Mutant by mutant: a nanobody on an archaeal DUF424 protein

Near the end of the target's last strand sits a tyrosine, a broad aromatic ring with a polar tip, and a nanobody can rest several loops against it. Around it lie a histidine, a glutamine, a greasy strand and a few charged residues. The target is a DUF424 domain-containing protein from Candidatus Micrarchaeota. The structures and the verdicts below are all computed predictions; no binding was measured.

Target: MLLMKIFKKKNEKIVAVCDAELIGKVLREGELVLNLEKYADFYNGEQADEESVERELLTATSINLVGDKATGIAKRMKLVRDSDIKRIQKVPHVQVYRI
Starting nanobody: QVQLQESGGGLVMTGGSLRLSCAVSGRTSSINEMAWFRQAPGKEREFVSGMRWMPGLEYSADSVKDRFTISRDKTKNTVYLQMNSLKPEDTAVYYCAAGRSRSSSPPRGADDYDYWGQGTQVTVSS

Structure prediction before any mutation:
């Protein structure tokens, strides 16, 4: 299950997508922290299917993705490369700013 | 295009706490990374802690990762550095910095950041 939250402001559209099971987790590896508890309000959006996520990503100016399902969609759409993806405790995360 | 203004520095005893603030104004669409650096007398600026402008990843130098926490208040366009368990070795001028990077790894060098505040002095006395 995917959660999607959209933030619109003037000339910006940020689409945040998170695998639902990851909300509330704090992931740590080395000096990196991915805190889905502290930032839950940013990621805890509405339930979305893959097709609706694809539609919203097509018009996004920035994307913020957490989890295998969320990042997998963007990768299949060729919006992100493998080199853009950072894994923390095997959880993939990617931010693409002003795509 | 982006202006950064630090505040919250001062004199504090060993073991004490301070919260630094960095007010961010201007074209925030031109940045995607924020960081705190510090500079002690006679030393180069060193990375302290950083974060993406969008929520998600946070980074801290090993020497501070258990004591310092970076955060952001989106409603006020303000970045914070919460500093706990302060030591005399933390005495420095603290700088807020912002930049733009495509790298998946957090930029840790001062040359990776385009915009800088004027700095705020933190002095930790015994």
């Amino acid at each position: 299950m995917l959660l999607m939250k959209i933030f619109k402001k003037k000339n910006e559209k940020i689409v945040a997508v998170c695998d639902a099971e990851l909300i509330g987790k704090v992931l740590r590896e080395g000096e990196l922290v991915l805190n889905l508890e502290k930032y839950a309000d940013f990621y805890n959006g509405e339930q979305a299917d893959e097709e609706s996520v694809e539609r919203e990503l097509l018009t996004a100016t920035s994307i913020n993705l957490v989890g295998d399902k969320a990042t997998g969609i963007a990768k299949r759409m060729k919006l992100v490369r493998d080199s853009d993806i950072k894994r923390i405790q095997k959880v993939p995360h990617v931010q693409v700013y002003r795509i | 295009q982006v202006q950064l203004q630090e505040s919250g520095g001062g004199l504090v005893m060993t073991g004490g706490s301070l919260r630094l603030s960095c007010a961010v104004s201007g074209r925030t669409s031109s940045i995607n990374e924020m960081a705190w650096f510090r500079q002690a007398p006679g030393k180069e600026r060193e990375f302290v802690s950083g974060m993406r402008w969008m929520p998600g990843l946070e980074y801290s130098a090993d020497s501070v990762k258990d004591r310092f926490t970076i955060s952001r208040d989106k409603t006020k366009n303000t970045v914070y550095l919460q500093m706990n368990s302060l030591k005399p070795e933390d005495t420095a001028v603290y700088y807020c910095a912002a930049g733009r990077s495509r790298s998946s790894s957090p930029p840790r060098g001062a040359d990776d950041y385009d915009y800088w505040g004027q700095g705020t002095q933190v002095t930790v006395s015994s």

Numbering simply counts along each chain, not by an antibody scheme. The tyrosine is the target's Y97, with H93 and Q95 on the same strand. In the starting model, the binder's CDR2 did most of the work: M54 covered I14, S62, N64 and Q95, L57 sat on a nonpolar patch, and E58 paired with K38. CDR3 added R100 near Y97 and R108 against E31. Each mutant below was built on the best design so far, the parent.

The first mutant carried L57N. L57, in CDR2, packed against the target's L34, I88 and H93. The predicted consequence of L57N was severely weakened binding, so the parent stayed. The model gave N57 no settled placement, so its contacts can't be read. Asparagine's polar side chain probably suits this nonpolar patch poorly.

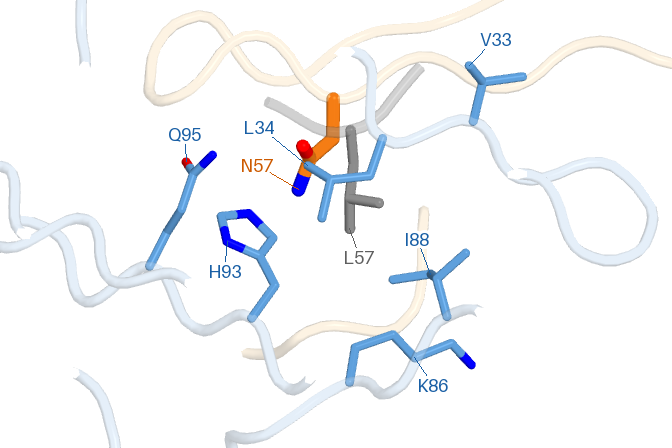
L57N laid onto the earlier design's pose, old side chain gray, new one orange, and target residues V33, L34, K86, I88, H93 and Q95 blue. Dashes in these pictures mark polar contacts in a single prediction; the description keeps to bonds found in a majority of the models.

Next came G56R. G56 has no side chain and only grazed the target's V33, L34, N35, Y39, Y43, H93 and Q95. If the binder is edited this way, it is predicted to bind far less strongly, and the change was dropped. R56 had no reliable position in the model. A likely reason is size: a long arginine needs room where glycine took up almost none.

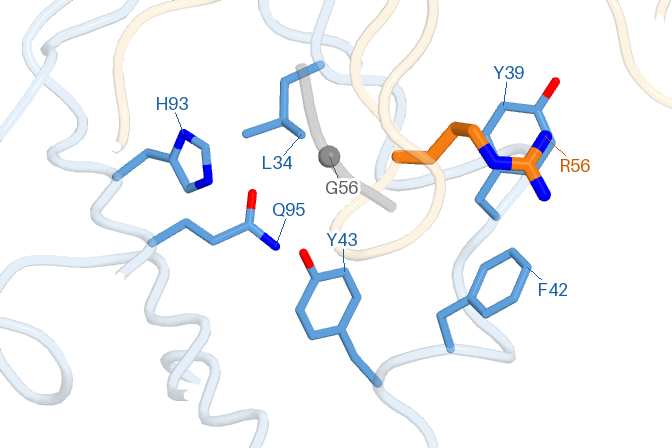
G56R, with target residues L34, Y39, F42, Y43, H93 and Q95.

The next mutant joined G56Y + E58N. G56 was the same lightly touching glycine. E58 formed a salt bridge with K38, hydrogen-bonded to and packed on Y39, and paired backbone to backbone with V33. The binder with both changes was a much weaker predicted hit than the parent, which was kept. Neither new side chain was placed with confidence. Bulk at 56 and the lost charge at 58 could both matter, but this mutant can't separate them.

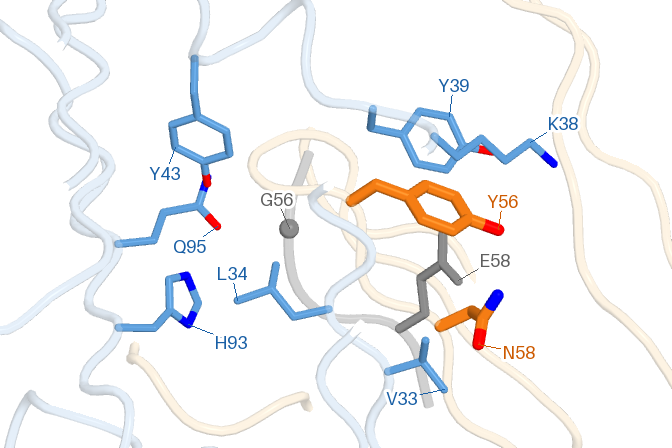
G56Y and E58N, with target residues V33, L34, K38, Y39, Y43, H93 and Q95.

M51Y changed a CDR2 residue that made only slight contact with the target's Y39. In the model, M51Y appears to compromise binding badly, and it was not carried forward. Y51 had no dependable pose, and so little contact at the start doesn't explain so large a loss.

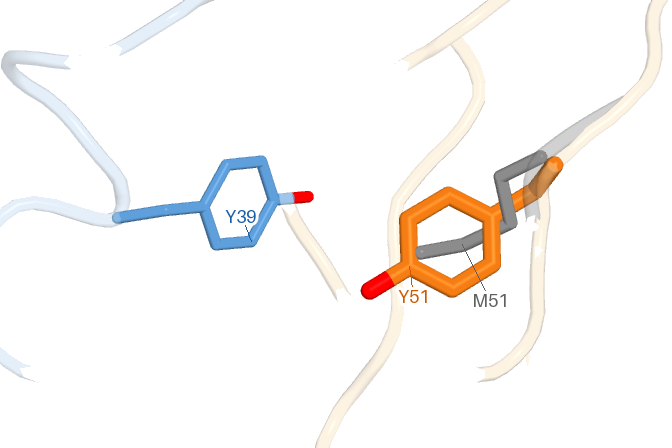
M51Y, with target residue Y39.

L57Y returned to the residue resting on L34, I88 and H93. Its predicted consequence was severely weakened binding, and the parent held. Y57 could not be placed with confidence. Tyrosine is aromatic but also bulky and rigid, which may be what this patch tolerates poorly.

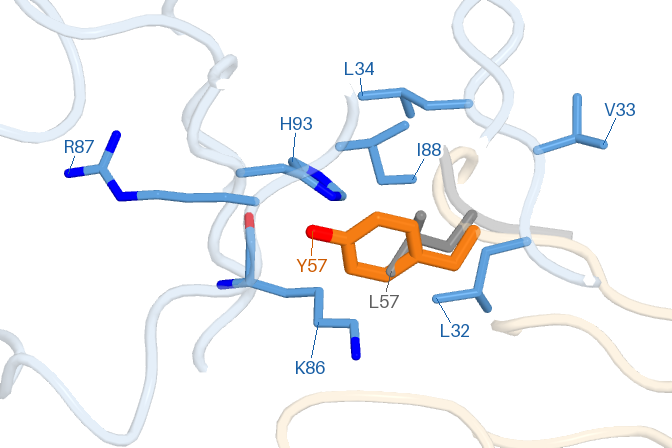
L57Y, with target residues L32, V33, L34, K86, R87, I88 and H93.

L57M put a straighter, more flexible side chain in the same place, over L34, I88 and H93. With this change, the binder is predicted to bind more strongly, and L57M became part of the parent. M57 kept all three contacts and added K86, while S29 now packed on R98 and W53 on Y97. Methionine probably stays nonpolar enough for the patch while reaching a little further.

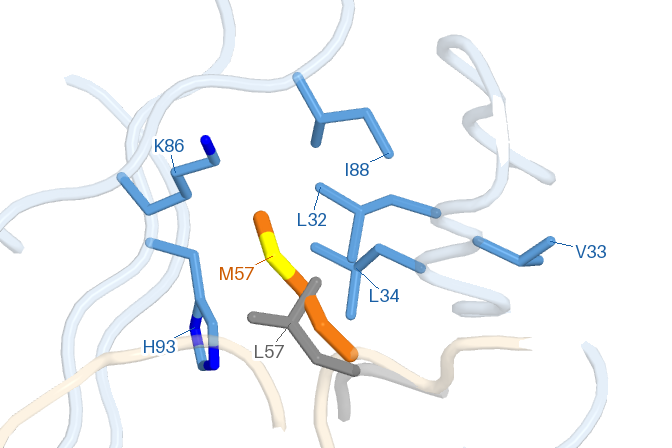
L57M, with target residues L32, V33, L34, K86, I88 and H93.

N32S changed a CDR1 residue that packed on the target's Y97. The binder with N32S was a weaker predicted hit than the parent, which stayed in place. S32 still touched Y97, and its backbone gained a hydrogen bond to Q95. Elsewhere, P55 lost backbone hydrogen bonds to N64 and Q95, and M57 lost L34. The smaller serine may have let neighboring contacts shift.

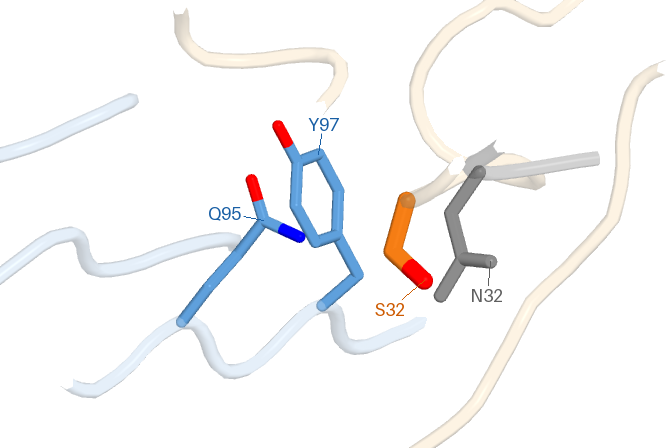
N32S, with target residues Q95 and Y97.

Then came R52Q + R102F. R52, in CDR2, packed on Q95; R102, in CDR3, formed a salt bridge with D84 but also sat near the like-charged R81. Together, the two changes appear to compromise binding strongly, by prediction, and both were dropped. Neither new side chain had a trustworthy pose. Each change removes a positive charge, which may have hurt, but the blame can't be divided.

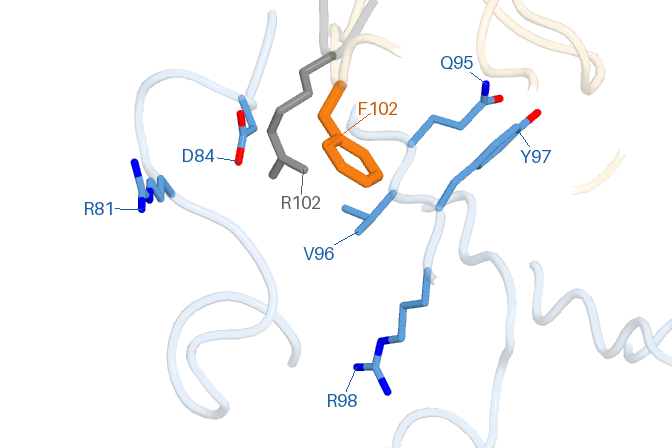
R102F, with target residues R81, D84, Q95, V96, Y97 and R98.

S29Y enlarged a CDR1 serine that packed on the target's R98. Its predicted consequence was severely weakened binding, so the parent was unchanged. The model did not settle on a position for Y29. The much larger ring may simply lack space there.

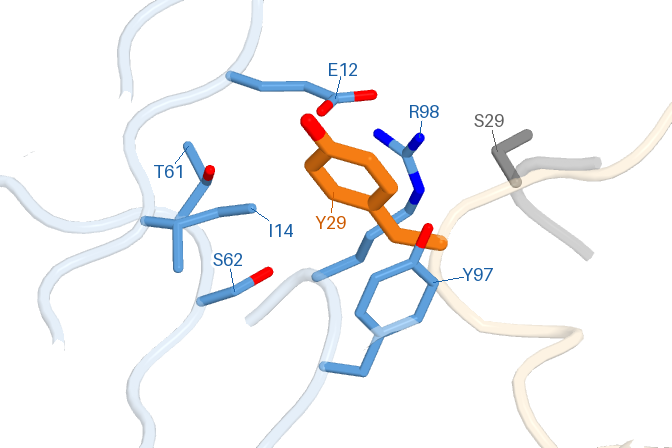
S29Y laid onto the earlier design's pose, with target residues E12, I14, T61, S62, Y97 and R98.

S104A removed a CDR3 hydroxyl that hydrogen-bonded to the backbone of D84. If the binder is edited this way, it is predicted to bind about as strongly as before; the parent was kept. A104 packed on D84, I85 and K86 instead, while M54 lost S62 and Q95. The new nonpolar packing may roughly repay the lost hydrogen bond.

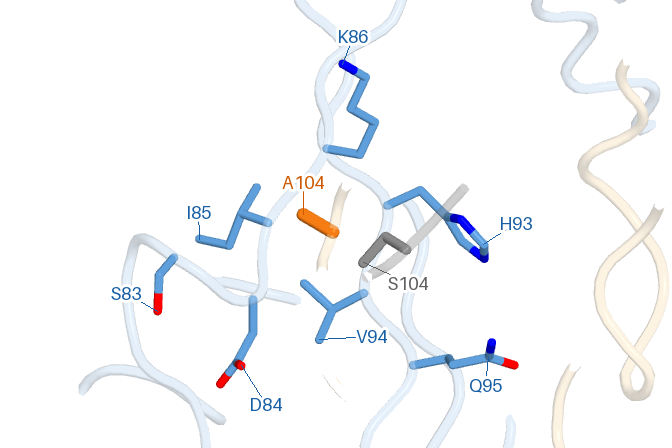
S104A, with target residues S83, D84, I85, K86, H93, V94 and Q95.

R52K + W53F changed two CDR2 neighbors. R52 packed on Q95, while W53 packed on and hydrogen-bonded to Y97. The binder with both changes was a stronger predicted hit than the parent, and both were carried forward. K52 held Q95 and also packed on Y97, while F53 only skimmed that tyrosine. The backbone of M54 gained hydrogen bonds to Q95 and Y97, though R100 lost its bond to Y97. Lysine's added contact may have helped, but the two changes share the credit.

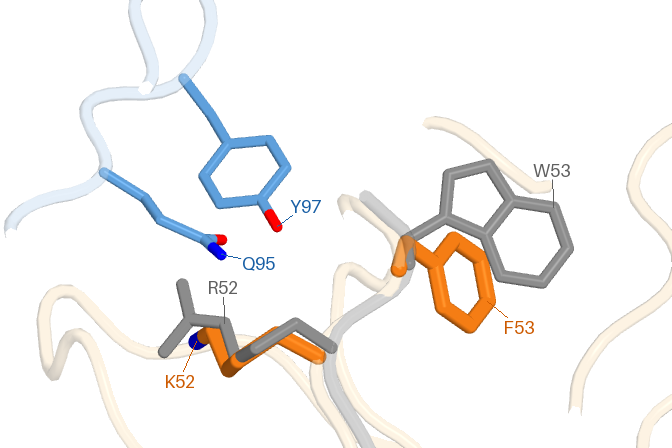
R52K and W53F, with target residues Q95 and Y97.

The next mutant paired E58G + S104T. E58 still held K38, Y39 and the backbone of V33; S104 now hydrogen-bonded to the backbones of D84 and Q95 and packed on K86 and V94. Together the changes appear, in the model, to compromise binding badly, and neither was kept. G58 retained only the backbone pairing with V33. T104 kept every S104 contact and added H93. That makes the lost side chain at 58 the likelier culprit, though this mutant doesn't prove it.

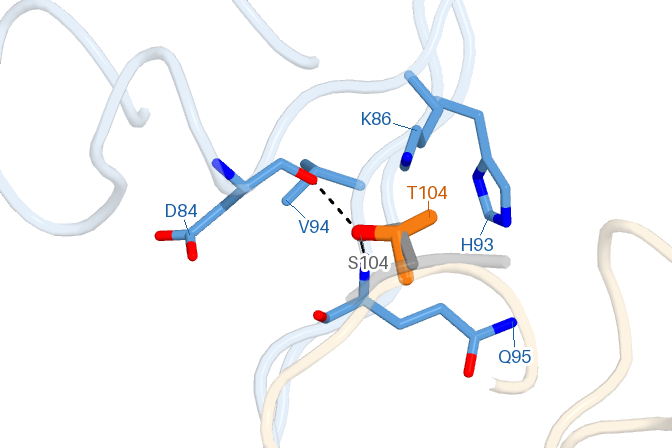
S104T, with target residues D84, K86, H93, V94 and Q95.

R108H altered a CDR3 arginine that formed a salt bridge with the target's E31. The predicted consequence was essentially preserved binding, and the parent stayed as it was. H108 made no steady contact with the target. The backbones of S60 and D62 also hydrogen-bond to E31, so the salt bridge may add little.

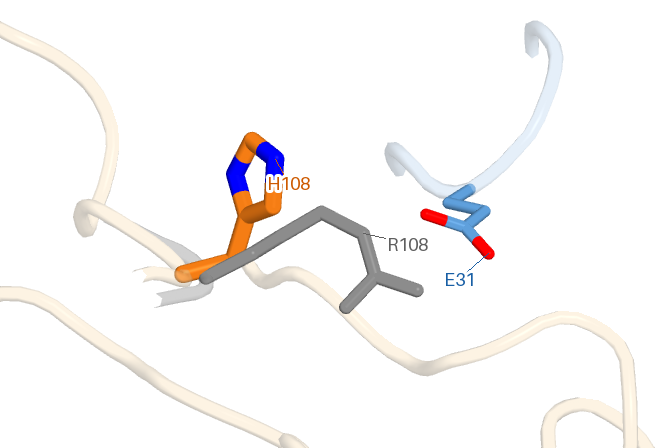
R108H, with target residue E31.

M54T changed the CDR2 methionine that packed on I14, S62, N64, Q95 and Y97. With this change, the binder is predicted to bind far less strongly, so methionine stayed. T54 hydrogen-bonded to N64 and Q95 and packed on F42, but lost its hold on I14, S62 and Y97. A shorter, more polar side chain probably can't replace that broad nonpolar cover.

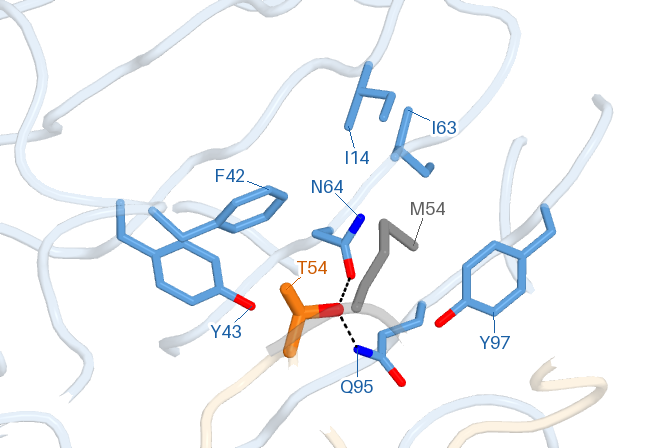
M54T, with target residues I14, F42, Y43, I63, N64, Q95 and Y97.

S105V swapped a CDR3 serine that packed on the target's K86. The binder with S105V was a stronger predicted hit than the parent, and valine was carried forward. V105 kept K86 and added L32, though M57 lost R87. Valine's nonpolar surface is a natural partner for that leucine.

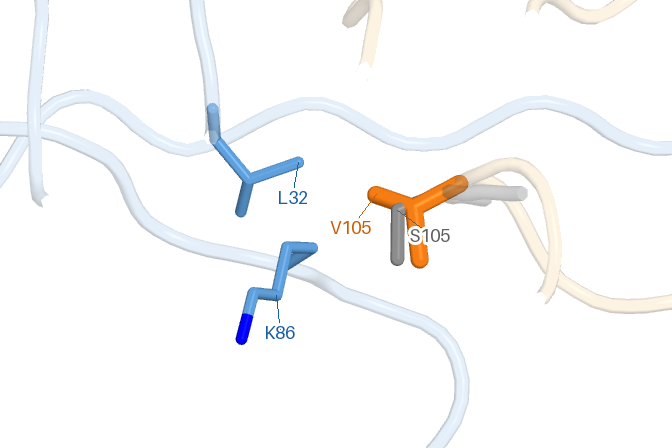
S105V, with target residues L32 and K86.

E58L replaced the glutamate that bridged to K38, bonded to Y39 and paired with V33. In the model, E58L appears close to neutral, and the parent was retained. L58 kept only the backbone pairing with V33, and M57 lost L34 while V105 lost L32. The contacts don't explain why so little changed; leucine's nonpolar character may compensate in part.

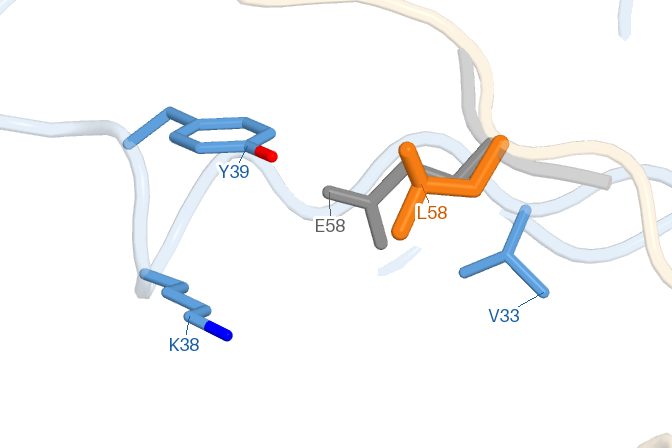
E58L, with target residues V33, K38 and Y39.

M57Y tested a ring again, now in place of a methionine touching L32, L34, K86, I88 and H93. Its predicted consequence was severely weakened binding, and methionine stayed. Y57 kept all five contacts and even added hydrogen bonds to H93 and the backbone of K86. The contacts alone would not foretell this loss; strain from fitting a rigid ring is one possibility.

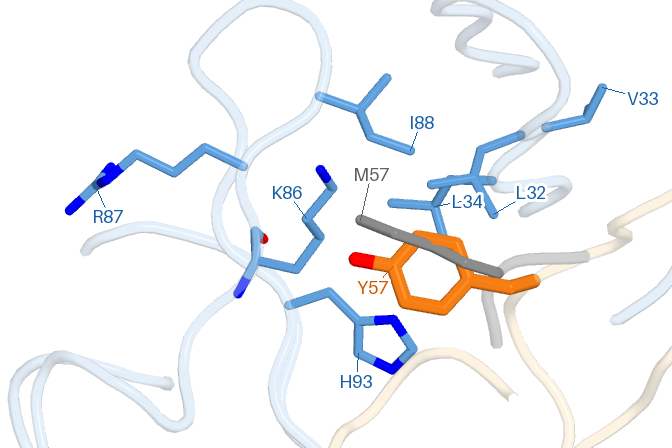
M57Y, with target residues L32, V33, L34, K86, R87, I88 and H93.

The best design overall therefore carried L57M, R52K, W53F and S105V, and was predicted to be a far stronger binder than the start.

Final nanobody: QVQLQESGGGLVMTGGSLRLSCAVSGRTSSINEMAWFRQAPGKEREFVSGMKFMPGMEYSADSVKDRFTISRDKTKNTVYLQMNSLKPEDTAVYYCAAGRSRSSVPPRGADDYDYWGQGTQVTVSS

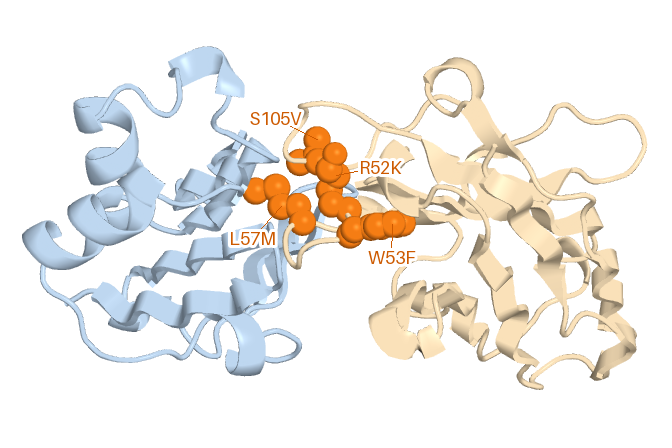
The whole final complex, target pale blue and binder pale orange, with the side chains that differ from the start as orange spheres.

What does this target want from a binder? The predictions favor a CDR2 centered on two flexible, nonpolar side chains. Position 57 faces L32, L34, I88 and H93 and did best with methionine; leucine was acceptable, while asparagine and tyrosine fared badly. Position 54 also favors methionine, which spans I14 to Y97 better than threonine. Between them, glycine at 56 looks worth keeping: arginine did badly there, as did tyrosine alongside a second change.

Near Q95 and Y97, lysine at 52 with phenylalanine at 53 is a favored pair, though their separate effects are unknown. Asparagine at 32 looks better than serine. In CDR3, a small nonpolar residue such as valine at 105 suits L32, while 104 accepts serine or alanine. Glutamate at 58 pairs sensibly with K38, yet leucine did about as well; asparagine and glycine there appeared only in poor combinations. The salt bridge from 108 to E31 seems dispensable.

Above all, the predictions advise against adding tyrosine at 29, 51 or 57, and against judging a change by its contact list alone.